# Editing a nanobody against a DUF4440 domain-containing protein

The target is a DUF4440 domain-containing protein.

Target sequence: MRYSNPWFNEVIDAHVLIQQWLGSHSKQEVCDPLIARFSESYSMVGIAGNVLDYAGLCGFFRANGGTKAGLEIEVFDLRLVSEWQHGAVVQYQEKQSFAGKVTLRYSTAVFERSAPEQIFWRHLHETSTAF

Starting nanobody, numbered sequentially rather than by an antibody scheme: QVQLVESGGSLVQPGGSLRLSCAASGRTSRIKLMGWFRQAPGKEREFVAAISLSDGTTNYADSAKGRFTLSRDNTKNTVYLQMNSLKPDDTAVYYCAASLIADQWYDEDFYGYWGQGTQVTVSS

Here is the predicted structure of the unmutated complex.
Amino acid sequence: MRYSNPWFNEVIDAHVLIQQWLGSHSKQEVCDPLIARFSESYSMVGIAGNVLDYAGLCGFFRANGGTKAGLEIEVFDLRLVSEWQHGAVVQYQEKQSFAGKVTLRYSTAVFERSAPEQIFWRHLHETSTAF
Amino acid sequence: QVQLVESGGSLVQPGGSLRLSCAASGRTSRIKLMGWFRQAPGKEREFVAAISLSDGTTNYADSAKGRFTLSRDNTKNTVYLQMNSLKPDDTAVYYCAASLIADQWYDEDFYGYWGQGTQVTVSS
Repeated sequence: MRYSNPWFNEVIDAHVLIQQWLGSHSKQEVCDPLIARFSESYSMVGIAGNVLDYAGLCGFFRANGGTKAGLEIEVFDLRLVSEWQHGAVVQYQEKQSFAGKVTLRYSTAVFERSAPEQIFWRHLHETSTAF
Repeated sequence: QVQLVESGGSLVQPGGSLRLSCAASGRTSRIKLMGWFRQAPGKEREFVAAISLSDGTTNYADSAKGRFTLSRDNTKNTVYLQMNSLKPDDTAVYYCAASLIADQWYDEDFYGYWGQGTQVTVSS
């Protein structure tokens, strides 16, 4: 399903690439287009309270192509928290299924935009949630 | 491709001891961290302990400190988790995991390789 909200579509599209890259073994060149979606000023707080910057994110993606074979990601309950001319804050939930195990997280993403079609992930904060 | 095989899970009485083993095979030269996570029934999987394969540094979850000891045998690409003073709360499936990233110890998202799990049950 495509949203009229371009920020929601970016959440969906990025997770399609994440699933493809982490979930498939291959020489596919999915990694560079995936990394290009993130601001060079990107930062995040992961589900364990850990901090990662852009260089760390790039290192993680480059090291982990295909390491999560069969990974399925579902994004749902997308909500626009705030929007301005050059950015937005979006909340969403993310269900991951891997190797027979299911996890759920609640995520807040900050986006920035330098042009109408150039949306970048600026910051991500995630927490693990109980089902 | 890396494969991890756990062994040593068992039923044990409270206060008992158990040693878990995890053998890594395949293309293991890029592994930076090896360690253990556990999942109790109805709970999320949680970090237990990990060791750096480059310098032997270990990190433990608070629940494991003082009772569990992680060690390795580099000649066999094997890590061991010695668990002493076991409590009913330690009952869980224990998973061996390996990461290609050296400094993200606690977040399971950074561990790309996982074993099938071995059951540890602490009960009288």

All structures and outcomes here are computed from predictions of the binding interface, not measured.

## 1. D109P

D109P comes out far behind the starting design in the prediction. The binder's Asp109, in CDR3, forms a salt bridge with target Arg105, despite lying near the similarly charged target Glu126. With proline, the model finds no reliable binding position. Both the lost charge and a constrained backbone could be responsible.

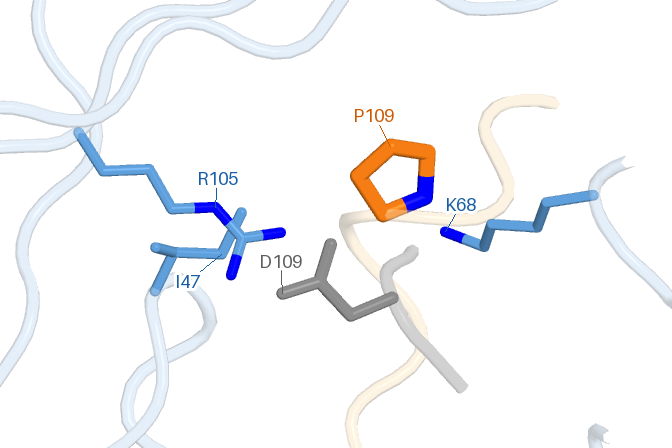
D109P beside target Ile47, Lys68 and Arg105, with the old side chain gray, the new one orange and target residues blue. These views use one predicted model apiece and draw its polar contacts as dashes; the text goes by what most predictions agree on, which may be fewer bonds.

## 2. D109G+Y111F+Y113T

By the model, D109G+Y111F+Y113T is much less likely to bind than the incumbent, still the starting design. These CDR3 edits remove the charge facing target Arg105, a hydroxyl from the residue grazing target Lys68, and the tyrosine resting against target Thr67. The complex becomes uncertain, and the individual costs cannot be separated.

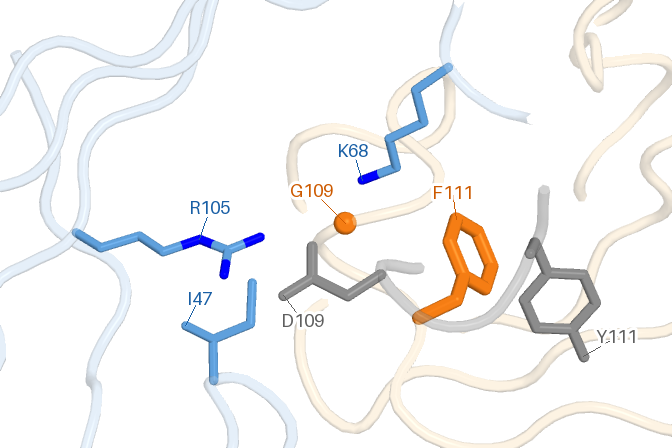
D109G and Y111F with target Ile47, Lys68 and Arg105.

## 3. D107N

D107N is predicted to weaken binding greatly. In CDR3, Asp107 fits against target Ala48 and Asn50 and hydrogen-bonds to the latter. Asparagine is nearly the same size, yet gives no dependable docking. It removes the charge and replaces an accepting oxygen with a donating amide nitrogen, so shape alone seems insufficient here.

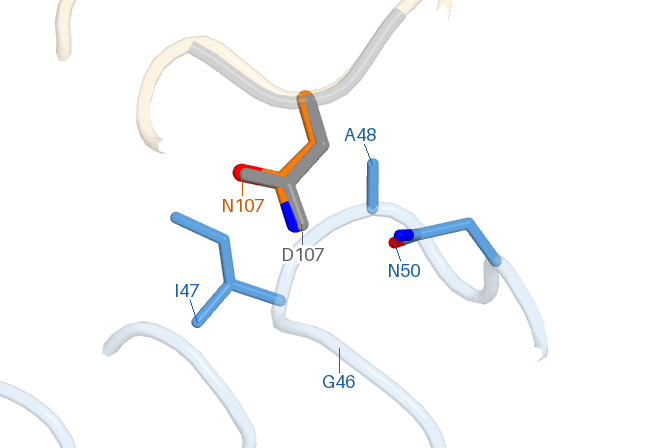
D107N overlaid on the incumbent's pose, beside target Gly46, Ile47, Ala48 and Asn50.

## 4. K32E

The prediction puts K32E far behind. The binder's Lys32, in CDR1, has no consistent contact with the target, yet reversing its charge leaves the nanobody without a settled placement. The contacts do not explain this.

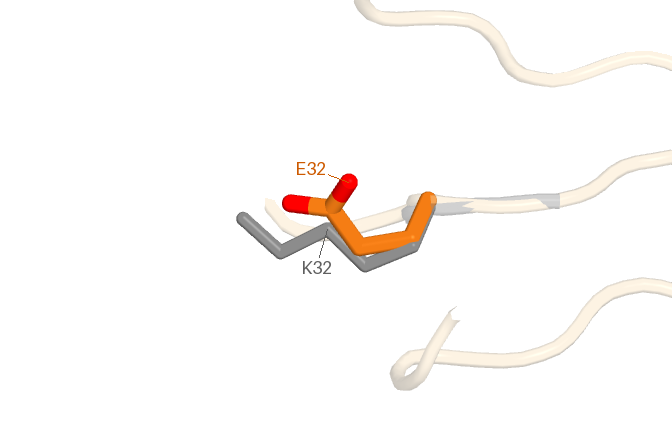
K32E overlaid on the incumbent's pose, with no target residue near enough to draw.

## 5. D109N

With D109N, predicted binding weakens sharply. Asparagine keeps the approximate shape of the binder's Asp109 and should ease repulsion from target Glu126, but it cannot form the salt bridge to target Arg105. No convincing complex emerges, suggesting that the attraction is worth more than the repulsion costs.

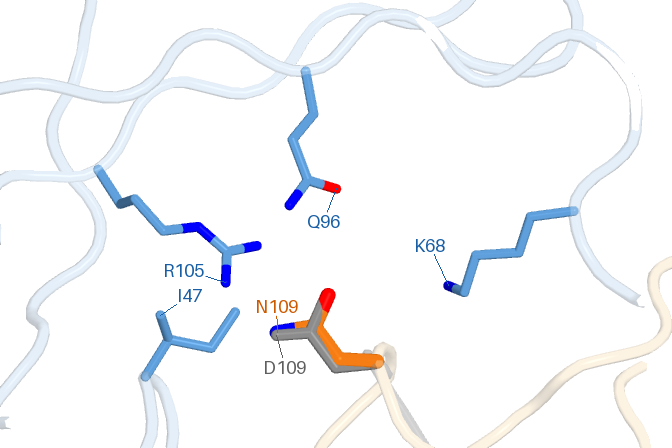
D109N superimposed on the incumbent's pose, near target Ile47, Lys68, Gln96 and Arg105.

## 6. Y106P+D107E+D109F

Y106P+D107E+D109F falls far behind in the prediction. Proline replaces a CDR3 tyrosine that only brushes target Ala48, glutamate lengthens the side chain bonded to target Asn50, and phenylalanine removes the charge paired with target Arg105. Any of these could contribute to the unreliable docking.

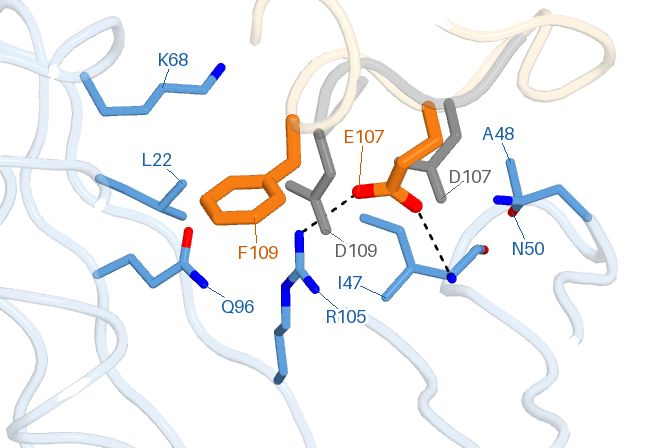
D109F and D107E among target residues including Ile47, Ala48, Asn50 and Arg105.

## 7. F110Y

F110Y makes binding much less likely, by the model. Phe110 in CDR3 nestles against target Leu52 and Phe60, while the tyrosine variant cannot be placed with confidence. This hydrophobic patch may lack room or a hydrogen-bond partner for the added hydroxyl.

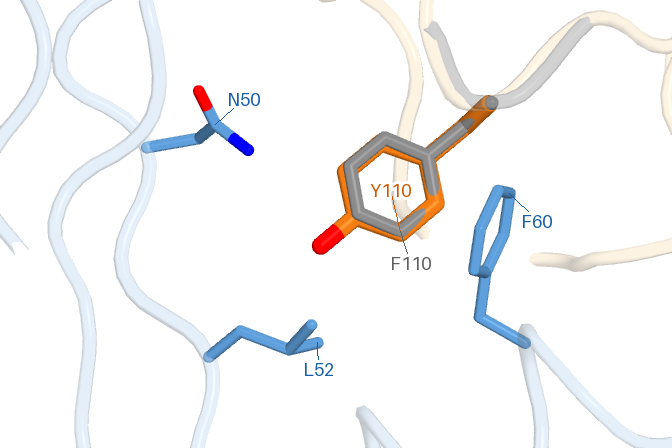
F110Y overlaid on the incumbent's pose, facing target Asn50, Leu52 and Phe60.

## 8. Q104S+F110M+G112L

The model predicts much weaker binding for Q104S+F110M+G112L. In CDR3, Gln104 hydrogen-bonds to target Asn50 and the Val51 backbone and leans on target Leu52; serine is probably too short to do the same. Methionine gives up the binder's Phe110 ring, while leucine adds bulk where Gly112 skims target Asn64 and Thr67. No clear binding mode remains to show which matters most.

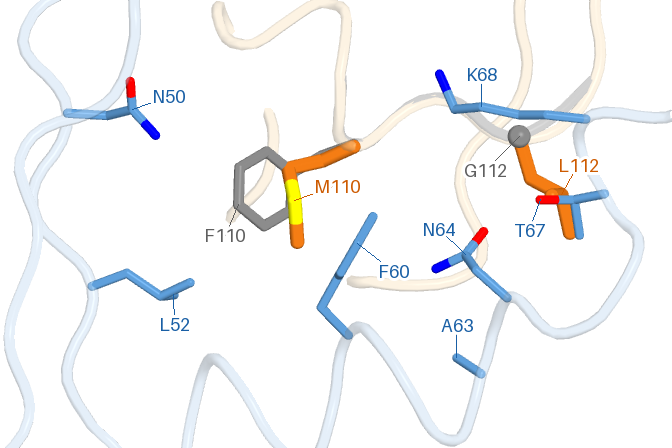
G112L and F110M on the incumbent's pose, with target residues including Leu52, Phe60, Asn64 and Thr67.

## 9. R30K

R30K comes out ahead in the prediction and becomes the incumbent. Arg30 in CDR1 only grazes target Ala63, and lysine keeps the positive charge without making any persistent contact. Elsewhere, the binder's Asp107 gains packing against target Ile47. The benefit may be indirect, since the contacts at position 30 do not explain it.

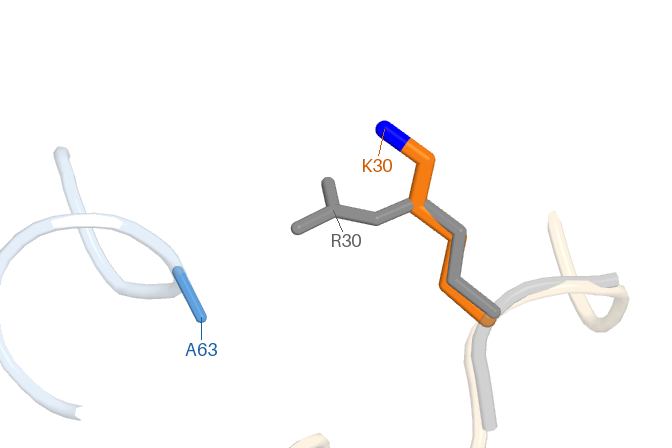
R30K beside target Ala63.

## 10. L100E+Q104Y+Y111F

Against the new incumbent, L100E+Q104Y+Y111F is far less likely to bind, by the model. Glutamate puts a charge where CDR3 Leu100 meets the nonpolar target Ala63, and a bulky tyrosine replaces the amide bonded to target Asn50 and Val51. The binder's Tyr111, lightly touching target Lys68 and Phe98, loses its hydroxyl. Docking becomes uncertain, with no single edit isolated as the cause.

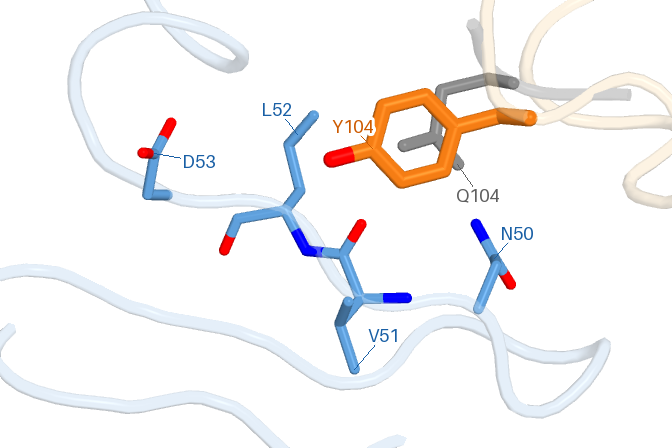
Q104Y overlaid on the incumbent's pose, along target Asn50, Val51, Leu52 and Asp53.

## 11. K32E

Added on top of R30K, K32E again lands far behind in the prediction. The binder's Lys32 still has no stable target partner, and glutamate again gives no trustworthy complex. An effect on loop conformation or overall charge is possible, but the contacts offer no evidence.

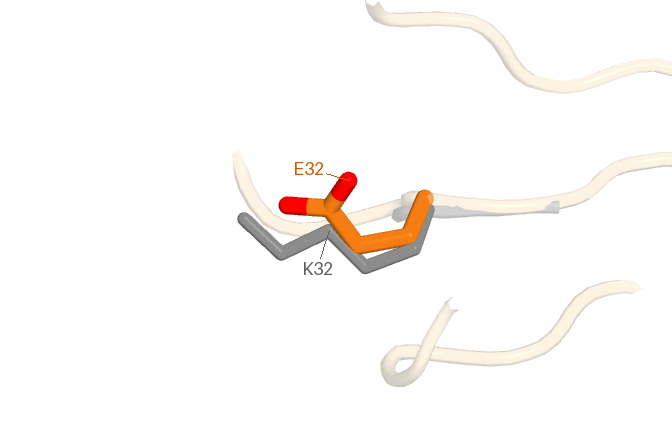
K32E superimposed on the incumbent's pose, with no target residue within drawing range.

## 12. T57S+L100G+Q104N

T57S+L100G+Q104N is predicted to weaken binding severely. Thr57 in CDR2 makes no regular target contact. In CDR3, glycine removes the side chain touching target Ala63, and asparagine shortens the reach toward target Asn50 and Val51. These CDR3 losses are plausible, though unproven, reasons for the poorly defined complex.

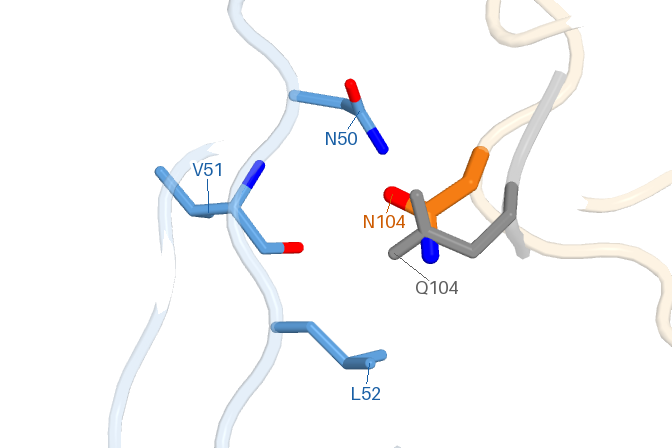
Q104N on the incumbent's pose, beside target Asn50, Val51 and Leu52.

## 13. D107H+F110V+G112Y

The prediction leaves D107H+F110V+G112Y far behind. The incumbent's Asp107 hydrogen-bonds to target Asn50 and the Ile47 backbone, an arrangement histidine is unlikely to reproduce. Valine offers less surface to target Leu52 and Phe60, and tyrosine may crowd the spot where the binder's Gly112 brushes target Thr67 and Phe98. The combination has no reliable placement.

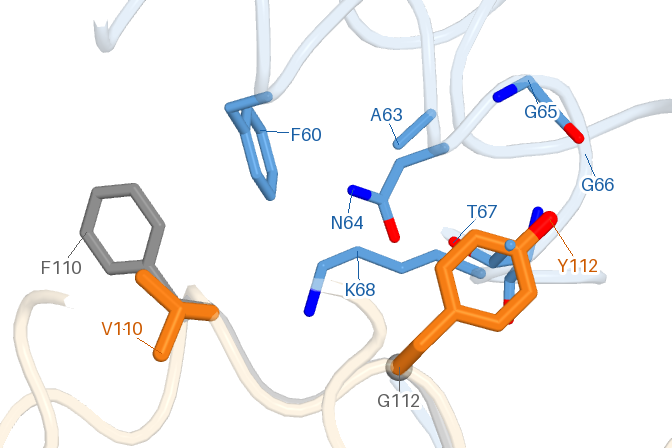
G112Y and F110V overlaid on the incumbent's pose, with target residues including Phe60, Asn64 and Thr67.

## 14. L100F

By the model, L100F is much less likely to bind. The binder's Leu100 rests against target Ala63, and docking becomes doubtful with phenylalanine. Both side chains are hydrophobic, so the larger, rigid ring may simply fit poorly.

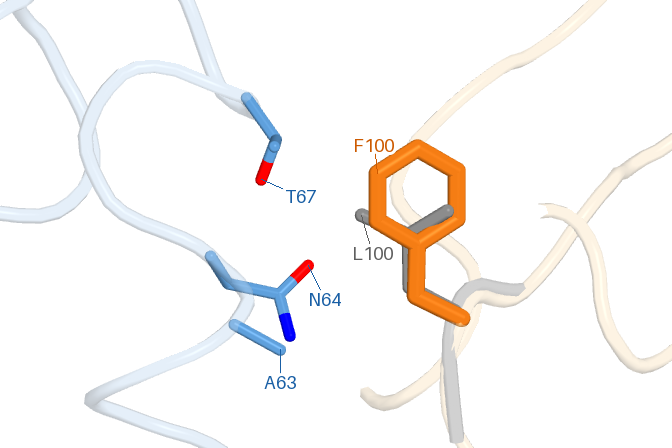
L100F on the incumbent's pose, near target Ala63, Asn64 and Thr67.

## 15. D107K

Predicted binding weakens greatly with D107K. A long, positive side chain replaces the compact acceptor bonded to target Ile47 and Asn50, and no credible complex results. Together with the earlier edits here, this suggests a specific preference for aspartate.

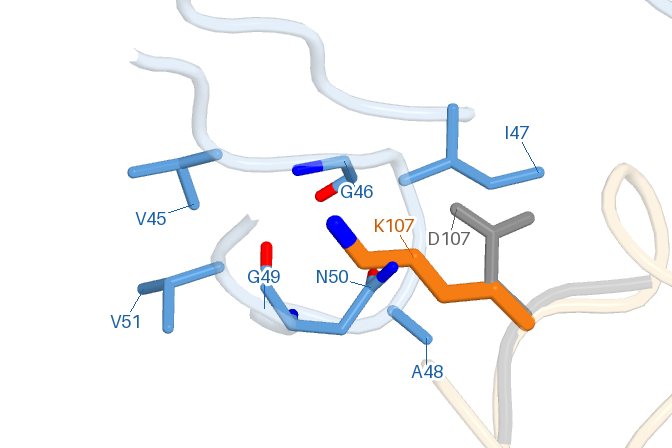
D107K superimposed on the incumbent's pose, along target Val45 through Val51.

## 16. T57S+S99A+G112S

T57S+S99A+G112S is predicted to strengthen binding, and all three edits join R30K in the incumbent. Binder positions 57 (CDR2) and 99 (CDR3) have no lasting target contact before or after. Where Gly112 made only glancing contact, Ser112 hydrogen-bonds to target Asn64 and Thr67 and sits snugly against Thr67.

The binder's Tyr111 also gains a backbone hydrogen bond to target Lys68, while its Asp107 loses packing against target Ile47. A small hydroxyl reaching polar partners is an appealing explanation, but the accompanying edits could also help by shaping the loops.

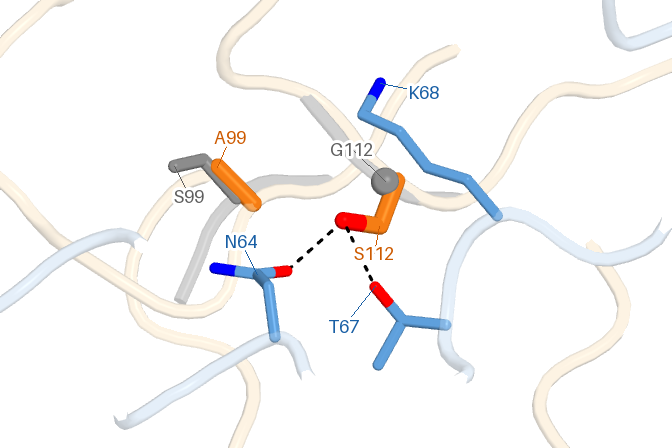
G112S and S99A with target Asn64, Thr67 and Lys68.

## 17. D103N+Q104N+S112G

D103N+Q104N+S112G comes out far behind the updated incumbent in the prediction. Asp103 in CDR3, in faint contact with target Leu52 and Gly56, loses its charge. The amide reaching target Asn50 and Val51 is shortened, and the serine bonded to target Asn64 and Thr67 disappears. The model cannot settle on a complex, but these combined edits do not isolate Ser112's contribution.

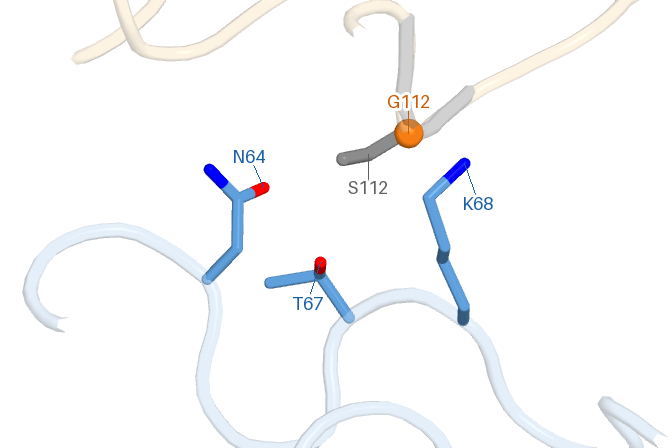
S112G overlaid on the incumbent's pose, beside target Asn64, Thr67 and Lys68.

## What the predictions favor

The best design is R30K+T57S+S99A+G112S, which comes out far ahead of the start and has a confidently predicted interface.

Final sequence: QVQLVESGGSLVQPGGSLRLSCAASGRTSKIKLMGWFRQAPGKEREFVAAISLSDGSTNYADSAKGRFTLSRDNTKNTVYLQMNSLKPDDTAVYYCAAALIADQWYDEDFYSYWGQGTQVTVSS

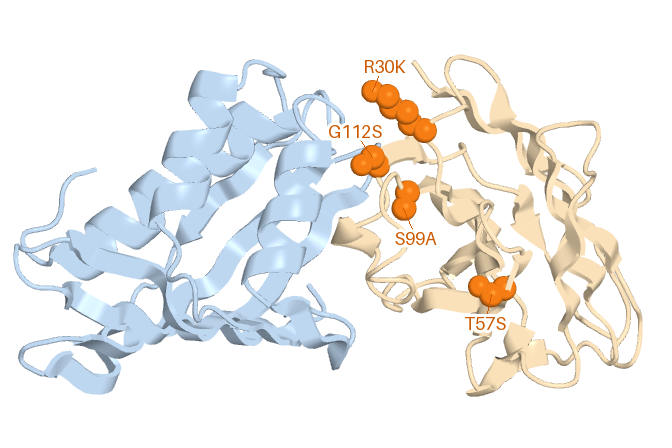
The whole final complex, with the target pale blue, the binder pale orange and side chains that differ from the start as orange spheres.

CDR3 carries most of the modelled interface. Single edits support aspartate at binder position 107 for target Asn50 and the Ile47 backbone, aspartate at 109 for target Arg105, and phenylalanine at 110 for target Leu52 and Phe60. Evidence from combined edits is less direct, but favors glutamine at 104 for target Asn50 and Val51, and a small, polar serine at 112 for target Asn64 and Thr67.

The binder's Ile101 and Tyr113 add packing against target Phe60 and Thr67, respectively. In its framework, Glu44 hydrogen-bonds to target Ser128 and the adjoining backbone, Arg45 lies against target Lys101 despite their like charges, and Trp114 meets target Ala99. None of these five is tested alone.

The predictions argue against neutralizing either key aspartate, adding a hydroxyl to Phe110, enlarging Leu100 to phenylalanine or reversing the charge of Lys32 in the binder. They favor preserving the CDR3 charges and hydrophobic fit, with small, conservative edits around them.